# Mutating a nanobody against a MafI family immunity protein

The target is a MafI family immunity protein: MINQRIYDFGRKFSGRLENSVIDGALNYIDYGESALAFEILCDHLLEHDVVLDSKEYDEIMELISHLGLDPERPPFIHLADLRI

The starting nanobody is: EVQLVESGGGLVKPGGSLRLSCAASGFTLSSSQNFWFRQAPGKEREFVSAILKSGSTAYADSVKGRFTISRDNAKNSLYLQMNSLRAEDTAVYYCVTAVREGGPFIFYWGQGTLVTVSS

Modelled complex:
Amino acid sequence: MINQRIYDFGRKFSGRLENSVIDGALNYIDYGESALAFEILCDHLLEHDVVLDSKEYDEIMELISHLGLDPERPPFIHLADLRI
Amino acid sequence: EVQLVESGGGLVKPGGSLRLSCAASGFTLSSSQNFWFRQAPGKEREFVSAILKSGSTAYADSVKGRFTISRDNAKNSLYLQMNSLRAEDTAVYYCVTAVREGGPFIFYWGQGTLVTVSS
């Protein structure tokens, strides 16, 4: 379930990120690296100045929690800068 | 002074079409990211569509295939062509531009234009 949530979330950025950039991050899920995939996706959001709506930001925060990641570490600490 | 002025809202029957316009002044639209957002009564504002500096476009799932965002750089104007309108598309539509210089985004919002889809 968590892997599908990460896939679905990353796919929402089609058109706002190049598909090759999205694929590059999401491919790590296939190798059992779901947390790494999510971290890389979030780093791409920052690198490419992707604007996040409140639903997208909330989903990021939920995925951070479910993956046991630290919201106070880069890239996560900087994602509030992208929020509309 | 940055200004965004929306127009083109109105009353339309289900299945109808409208074209929203947003005239920008005080900056160049193509140097920023441009958006349409909407807010239905009693609901949060929601993303509708984006056009990036590159011209790449993105859409909310609920509007894909029905709505088309475009930008006319010569007129410094943003558009939203809305086809196959449904009652759930009823909302105030906002033109939004976003700029970022290494920190939080700065967002500029228009005043909004009301779209009502009703029999």

Every structure and effect described here comes from computational prediction, and none has been confirmed by experiment.

## G103H

Binder G103 (numbered sequentially along the chain) lies in CDR3 and only grazes target D81. Replacing it with histidine is predicted to be damaging, so the starting design remains the incumbent.

The mutant has no reliable modelled pose. The loop may need glycine's flexibility, or it may lack room for a ring.

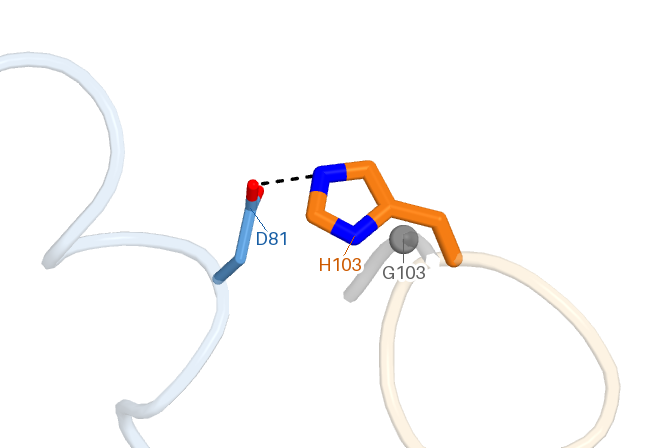
G103H beside target D81, with the old residue in gray, the new one in orange and the target in blue. These views use one predicted model apiece and draw its polar contacts as dashes; the discussion ignores those that don't recur across predictions.

## F35M and A58N

In the binder, F35 of CDR1 rests on target V51, and A58 of CDR2 lies against target G15 and R16. Mutating them to methionine and asparagine is predicted to be beneficial, and this design becomes the incumbent.

M35 makes no lasting target contact, while N58 sits against target R16. Elsewhere, binder R100 adds a hydrogen bond to the backbone of target L46, and binder S56 loses one to the backbone of target G15. A small shift in seating may explain the gain, but neither mutation can be credited alone.

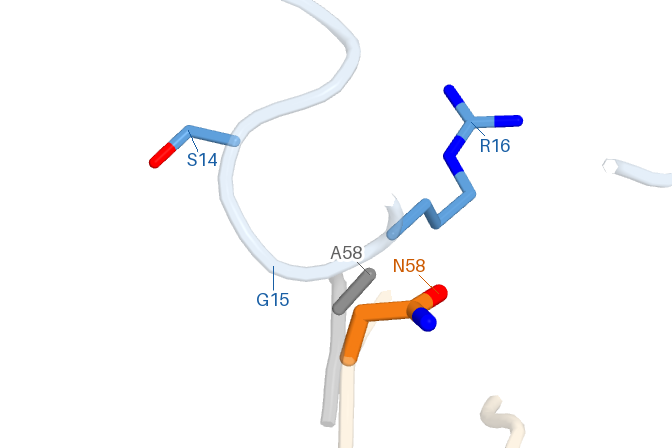
A58N with target S14, G15 and R16.

## Q33V and N58H

This design changes binder Q33, which hydrogen-bonds from CDR1 to the backbone of target D49, and binder N58, which touches target R16. The result is a large predicted loss, and both mutations are dropped.

No dependable pose emerges. Valine cannot make glutamine's hydrogen bond, and histidine may fit poorly beside target R16, but the two effects cannot be separated.

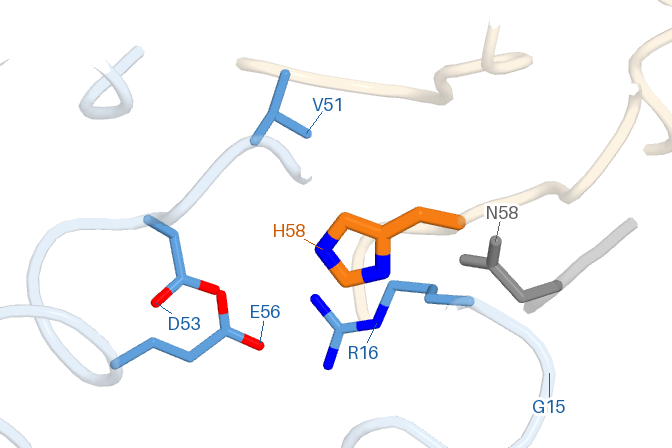
N58H with target G15, R16, V51, D53 and E56.

## N58W and F107W

Tryptophan replaces both binder N58, next to target R16, and binder F107, a CDR3 residue lying across target V51, R83 and I84. The pair is predicted to be severely deleterious, and the incumbent stands.

The complex cannot be modelled with confidence, so crowding by one or both bulky rings is only a guess.

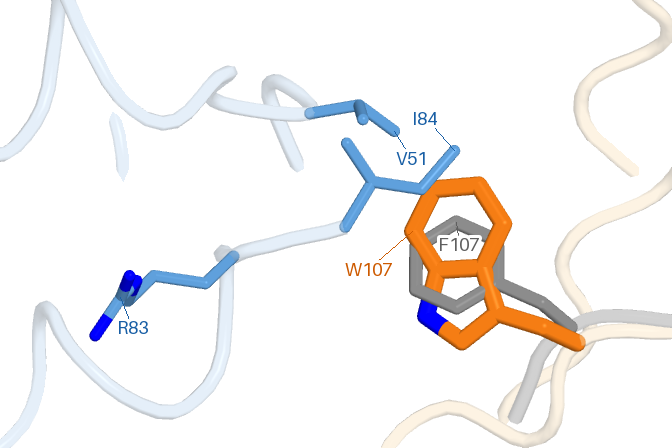
F107W laid onto the earlier design's pose, with target V51, R83 and I84.

## N58D and G102Y

Binder N58, against target R16, becomes aspartate, while G102 in CDR3, which brushes target D81, becomes tyrosine. Together they are predicted to diminish binding and are not kept.

D58 forms a salt bridge with target R16, and binder S56 recovers its hydrogen bond to target G15, but Y102 finds no stable partner. These contacts do not explain the loss. Possible costs include stripping water from the aspartate and restricting a flexible loop.

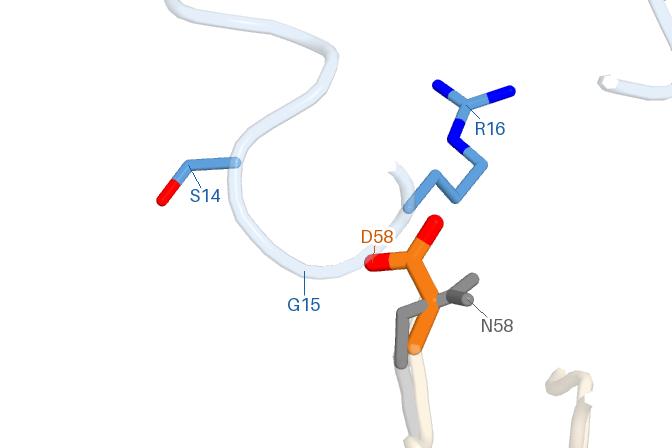
N58D with target S14, G15 and R16.

## Q33V and S54D

Binder Q33, bonded to the backbone of target D49, again becomes valine. Its partner mutation is at S54, a CDR2 residue with no consistent target contact. This design is predicted to be damaging, leaving the incumbent unchanged.

V33 only skims target D49 and V51, and D54 remains unengaged, although binder K53 forms a salt bridge with target D49. In this setting valine may give up a hydrogen bond for too little packing, or the added negative charge may be unfavorable.

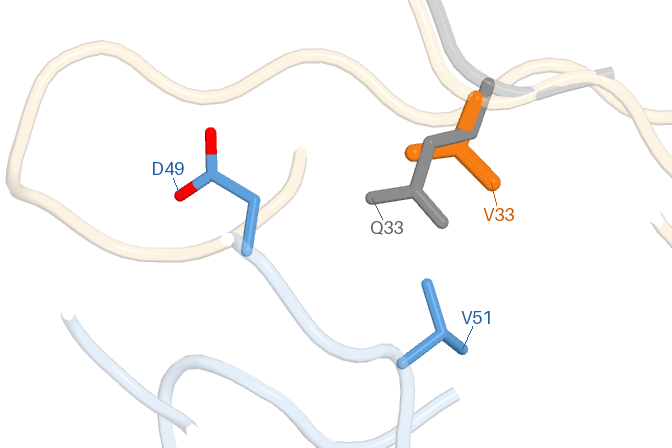
Q33V with target D49 and V51.

## A98Y and F107L

Both mutations fall in the binder's CDR3, where A98 just reaches target V51 and F107 covers target V51, R83 and I84. A large loss is predicted, and neither is carried forward.

There is no trustworthy pose to inspect. Tyrosine may overfill the space that alanine occupies, though a contribution from leucine cannot be excluded.

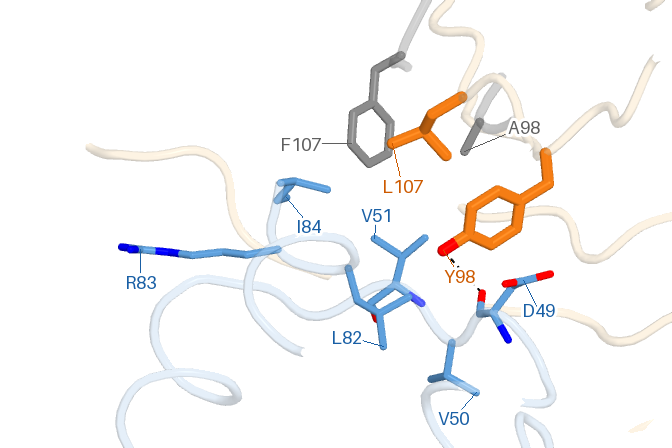
A98Y and F107L with target D49 to V51 and L82 to I84.

## L52N and S56L

In the binder's CDR2, L52 leans on target R16, and S56 has only glancing contact with target G15. Mutating them to asparagine and leucine is predicted to boost binding, so both join F35M and A58N in the incumbent.

N52 hydrogen-bonds to the backbone of target R16, and L56 spreads over target G15, L17 and E18. Binder K53 gains a salt bridge to target D49 and binder N58 reaches target G15, while framework W109 leaves target I84. The pair probably suits this target loop because an amide can satisfy exposed backbone while a longer side chain covers the neighboring surface.

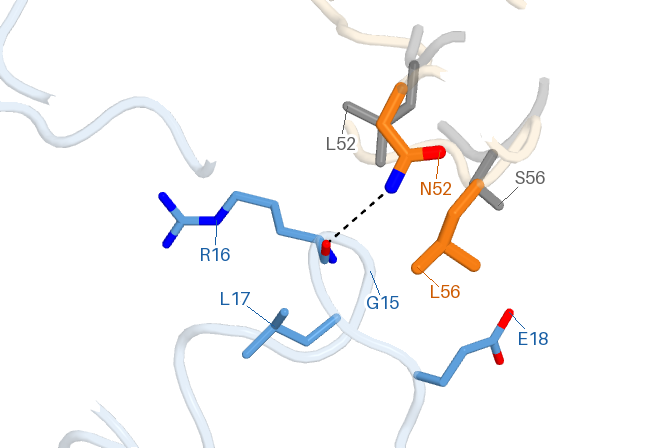
L52N and S56L with target G15, R16, L17 and E18.

## N58Y and F107W

Binder N58, now touching target G15 and R16, becomes tyrosine, and binder F107, on target V51, R83 and I84, becomes tryptophan. The combination is predicted to diminish binding sharply and is set aside.

Y58 lies against target R16 and hydrogen-bonds to it but no longer covers G15. W107 holds target V51 and I84 but not R83. Both larger rings thus reach less of the target, which suggests a poorer fit at one or both sites.

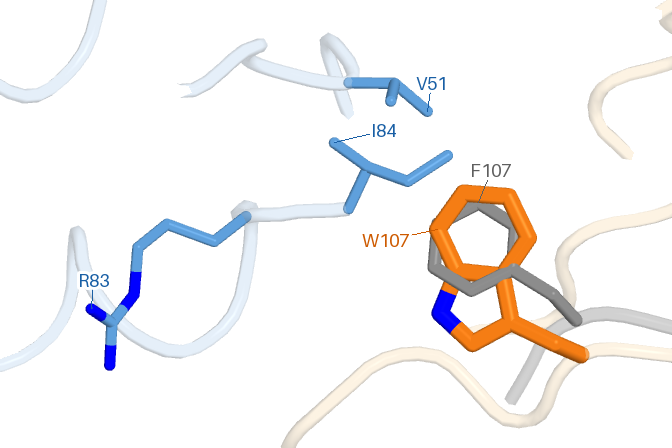
F107W with target V51, R83 and I84.

## R100G

From CDR3, binder R100 forms a salt bridge with target D49, hydrogen-bonds to the backbone of target L46 and rests on target L82. Glycine here is predicted to be highly deleterious, so the arginine stays.

The mutant cannot be placed reliably on the target. This lone mutation points to R100 as an anchor, probably because it combines charge, hydrogen bonding and reach. Glycine may also loosen the loop.

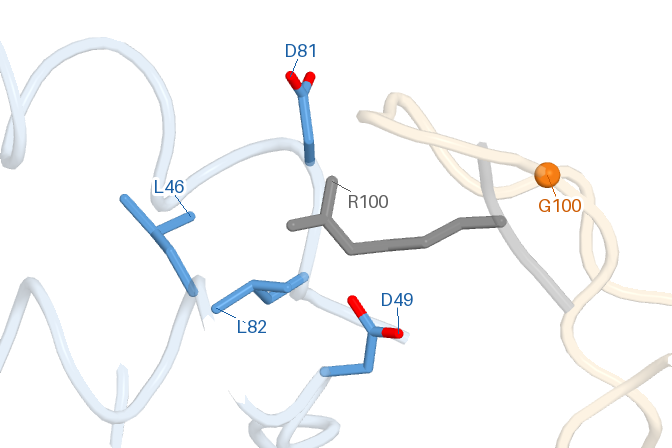
R100G with target L46, D49, D81 and L82.

## Q33V

Binder Q33 still hydrogen-bonds to the backbone of target D49, and this time valine replaces it with no other change. The mutation is predicted to be advantageous and enters the incumbent.

V33 settles against target V51, and this hydrophobic contact plausibly outweighs the lost bond. The earlier designs containing Q33V may have suffered from their partner mutations, or valine may need the remodelled CDR2. A loss for a pair does not rule out each member.

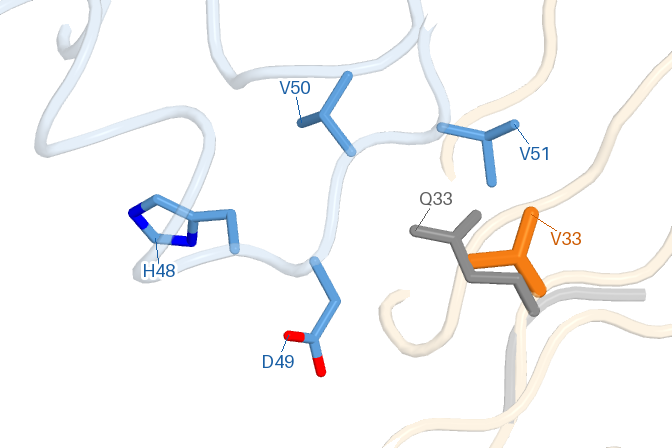
Q33V with target H48, D49, V50 and V51.

## F107V

Binder F107, spanning target V51, R83 and I84, is shortened to valine. The change is predicted to be neutral, and the incumbent keeps phenylalanine.

V107 retains only target I84. Binder M35 and F105 now also touch that residue, while framework F37 loses it. Repacking by these neighbors may compensate for the missing ring.

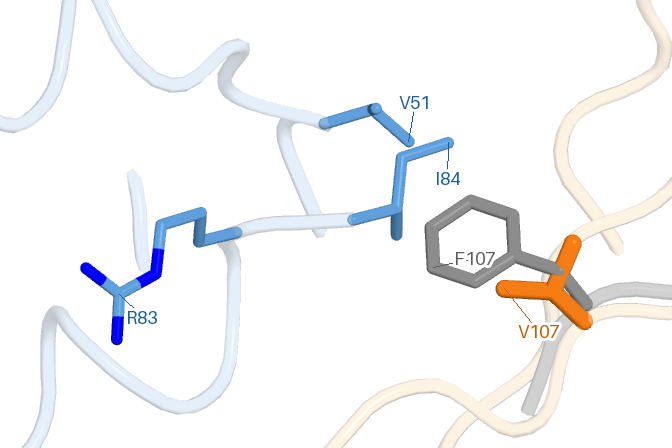
F107V with target V51, R83 and I84.

## R100Y and P104R

Binder R100, which engages target L46, D49 and L82, becomes tyrosine, and CDR3 residue P104, which sits on target D81, becomes arginine. The predicted loss is large, and the incumbent holds.

No convincing pose is found. Tyrosine cannot form the salt bridge, and an arginine further along the loop apparently does not make up for it. Removing proline may also disturb the loop's shape.

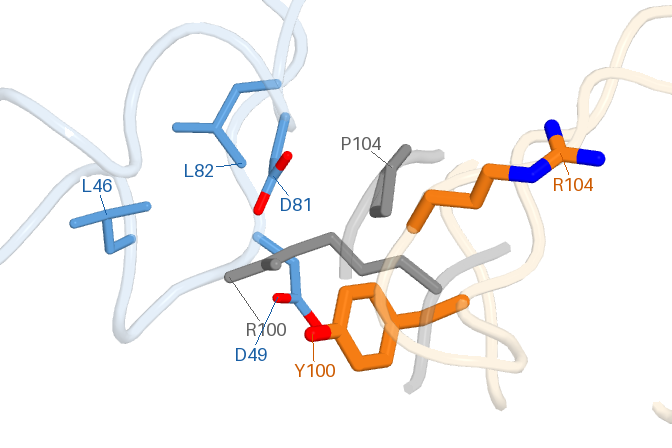
R100Y and P104R laid onto the earlier design's pose, with target L46, D49, D81 and L82.

## N52S and F107K

Serine replaces binder N52, which bonds to the backbone of target R16, and lysine replaces binder F107 over target V51, R83 and I84. This design is predicted to be strongly damaging and is discarded.

S52 scarcely reaches target R16, though binder L56 now contacts it. K107 keeps only target I84, where binder M35 takes over from F37. Valine at 107 gives up the same contacts without a predicted penalty, so the likelier causes are the missing hydrogen bond or lysine's charge on a largely hydrophobic patch near target R83.

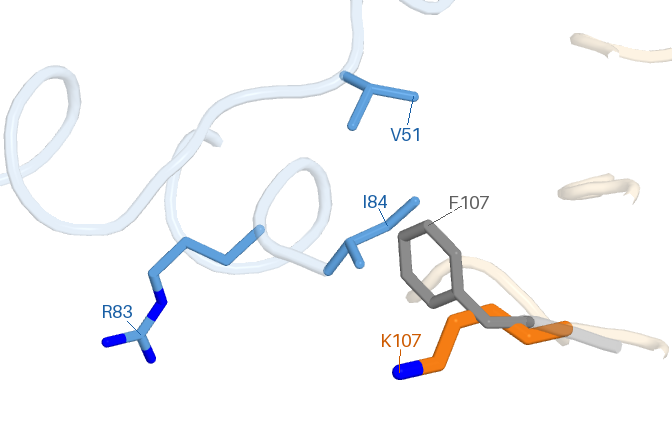
F107K with target V51, R83 and I84.

## L56I and N58D

Binder L56 covers target G15, L17 and E18, and binder N58 meets target G15 and R16. Switching them to isoleucine and aspartate is predicted to be deleterious, so neither is adopted.

I56 touches the same residues as leucine, while D58 keeps target G15 and forms a salt bridge with target R16. The contacts offer no clear explanation. Once again, adding this charge pair does not bring a predicted gain.

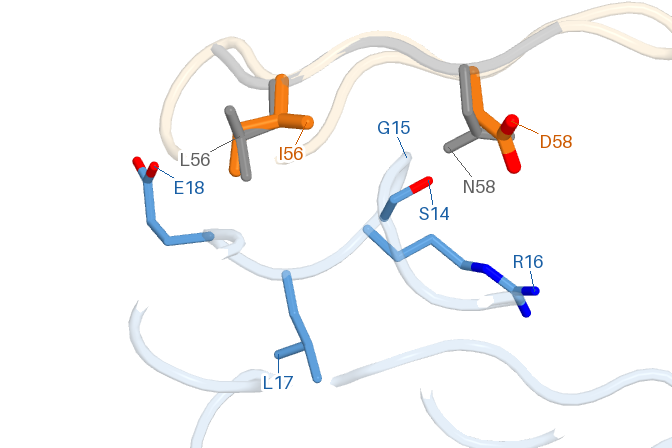
L56I and N58D with target S14 through E18.

## G103W

Binder G103, in marginal contact with target D81, becomes tryptophan. Binding is predicted to diminish greatly, and glycine is retained.

W103 lies on target L46 and D81, and binder M35 reaches target V51, but binder R100 loses its packing against target D49. The ring may disturb that anchor or strain the loop, and either reading would fit the result with histidine.

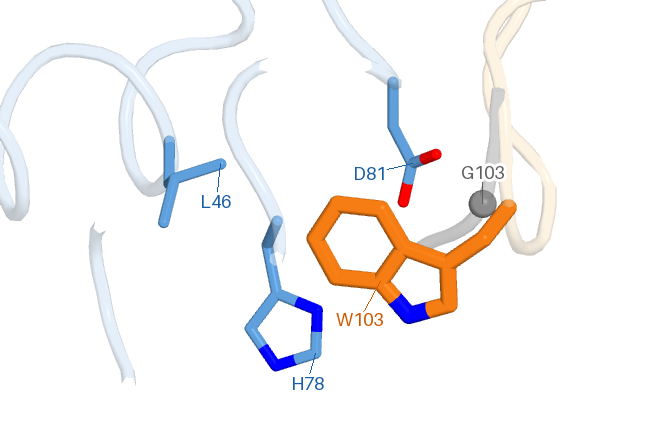
G103W with target L46, H78 and D81.

## The final design and what the target wants

The best design carries Q33V, F35M, L52N, S56L and A58N. It shows a large predicted gain over the start, and its interface is modelled with confidence.

Its sequence is: EVQLVESGGGLVKPGGSLRLSCAASGFTLSSSVNMWFRQAPGKEREFVSAINKSGLTNYADSVKGRFTISRDNAKNSLYLQMNSLRAEDTAVYYCVTAVREGGPFIFYWGQGTLVTVSS

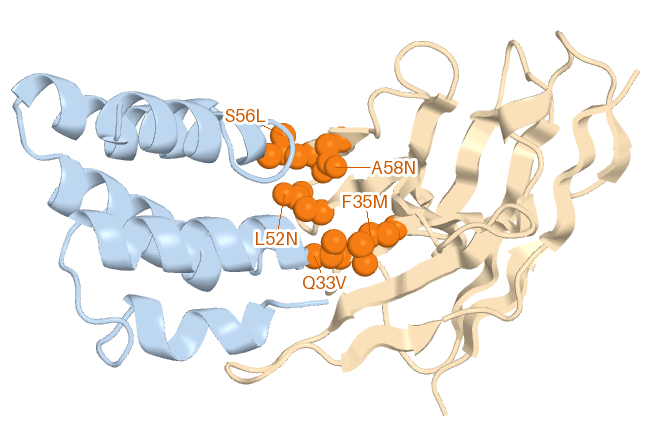
The final complex, with the target in pale blue, the binder in pale orange and the mutated side chains as orange spheres.

The predictions favor positive charge around target D49, supplied by binder R100 and K53, and hydrophobic side chains over target V51, L82 and I84, supplied by binder V33, F37, F105 and F107. Valine is also tolerated at 107. Binder P104 rests on target D81, and F105 pairs with its backbone, although neither is tested alone. Along the target loop from G15 to E18, the favored binder residues are uncharged: asparagine at 52 for a backbone hydrogen bond, leucine at 56 for packing and a compact asparagine at 58.

The predictions argue most directly against removing binder R100 or placing a ring at G103. Designs with an aromatic residue or aspartate at binder position 58, or tryptophan or lysine at 107, also fare poorly, but that evidence comes only from paired mutations.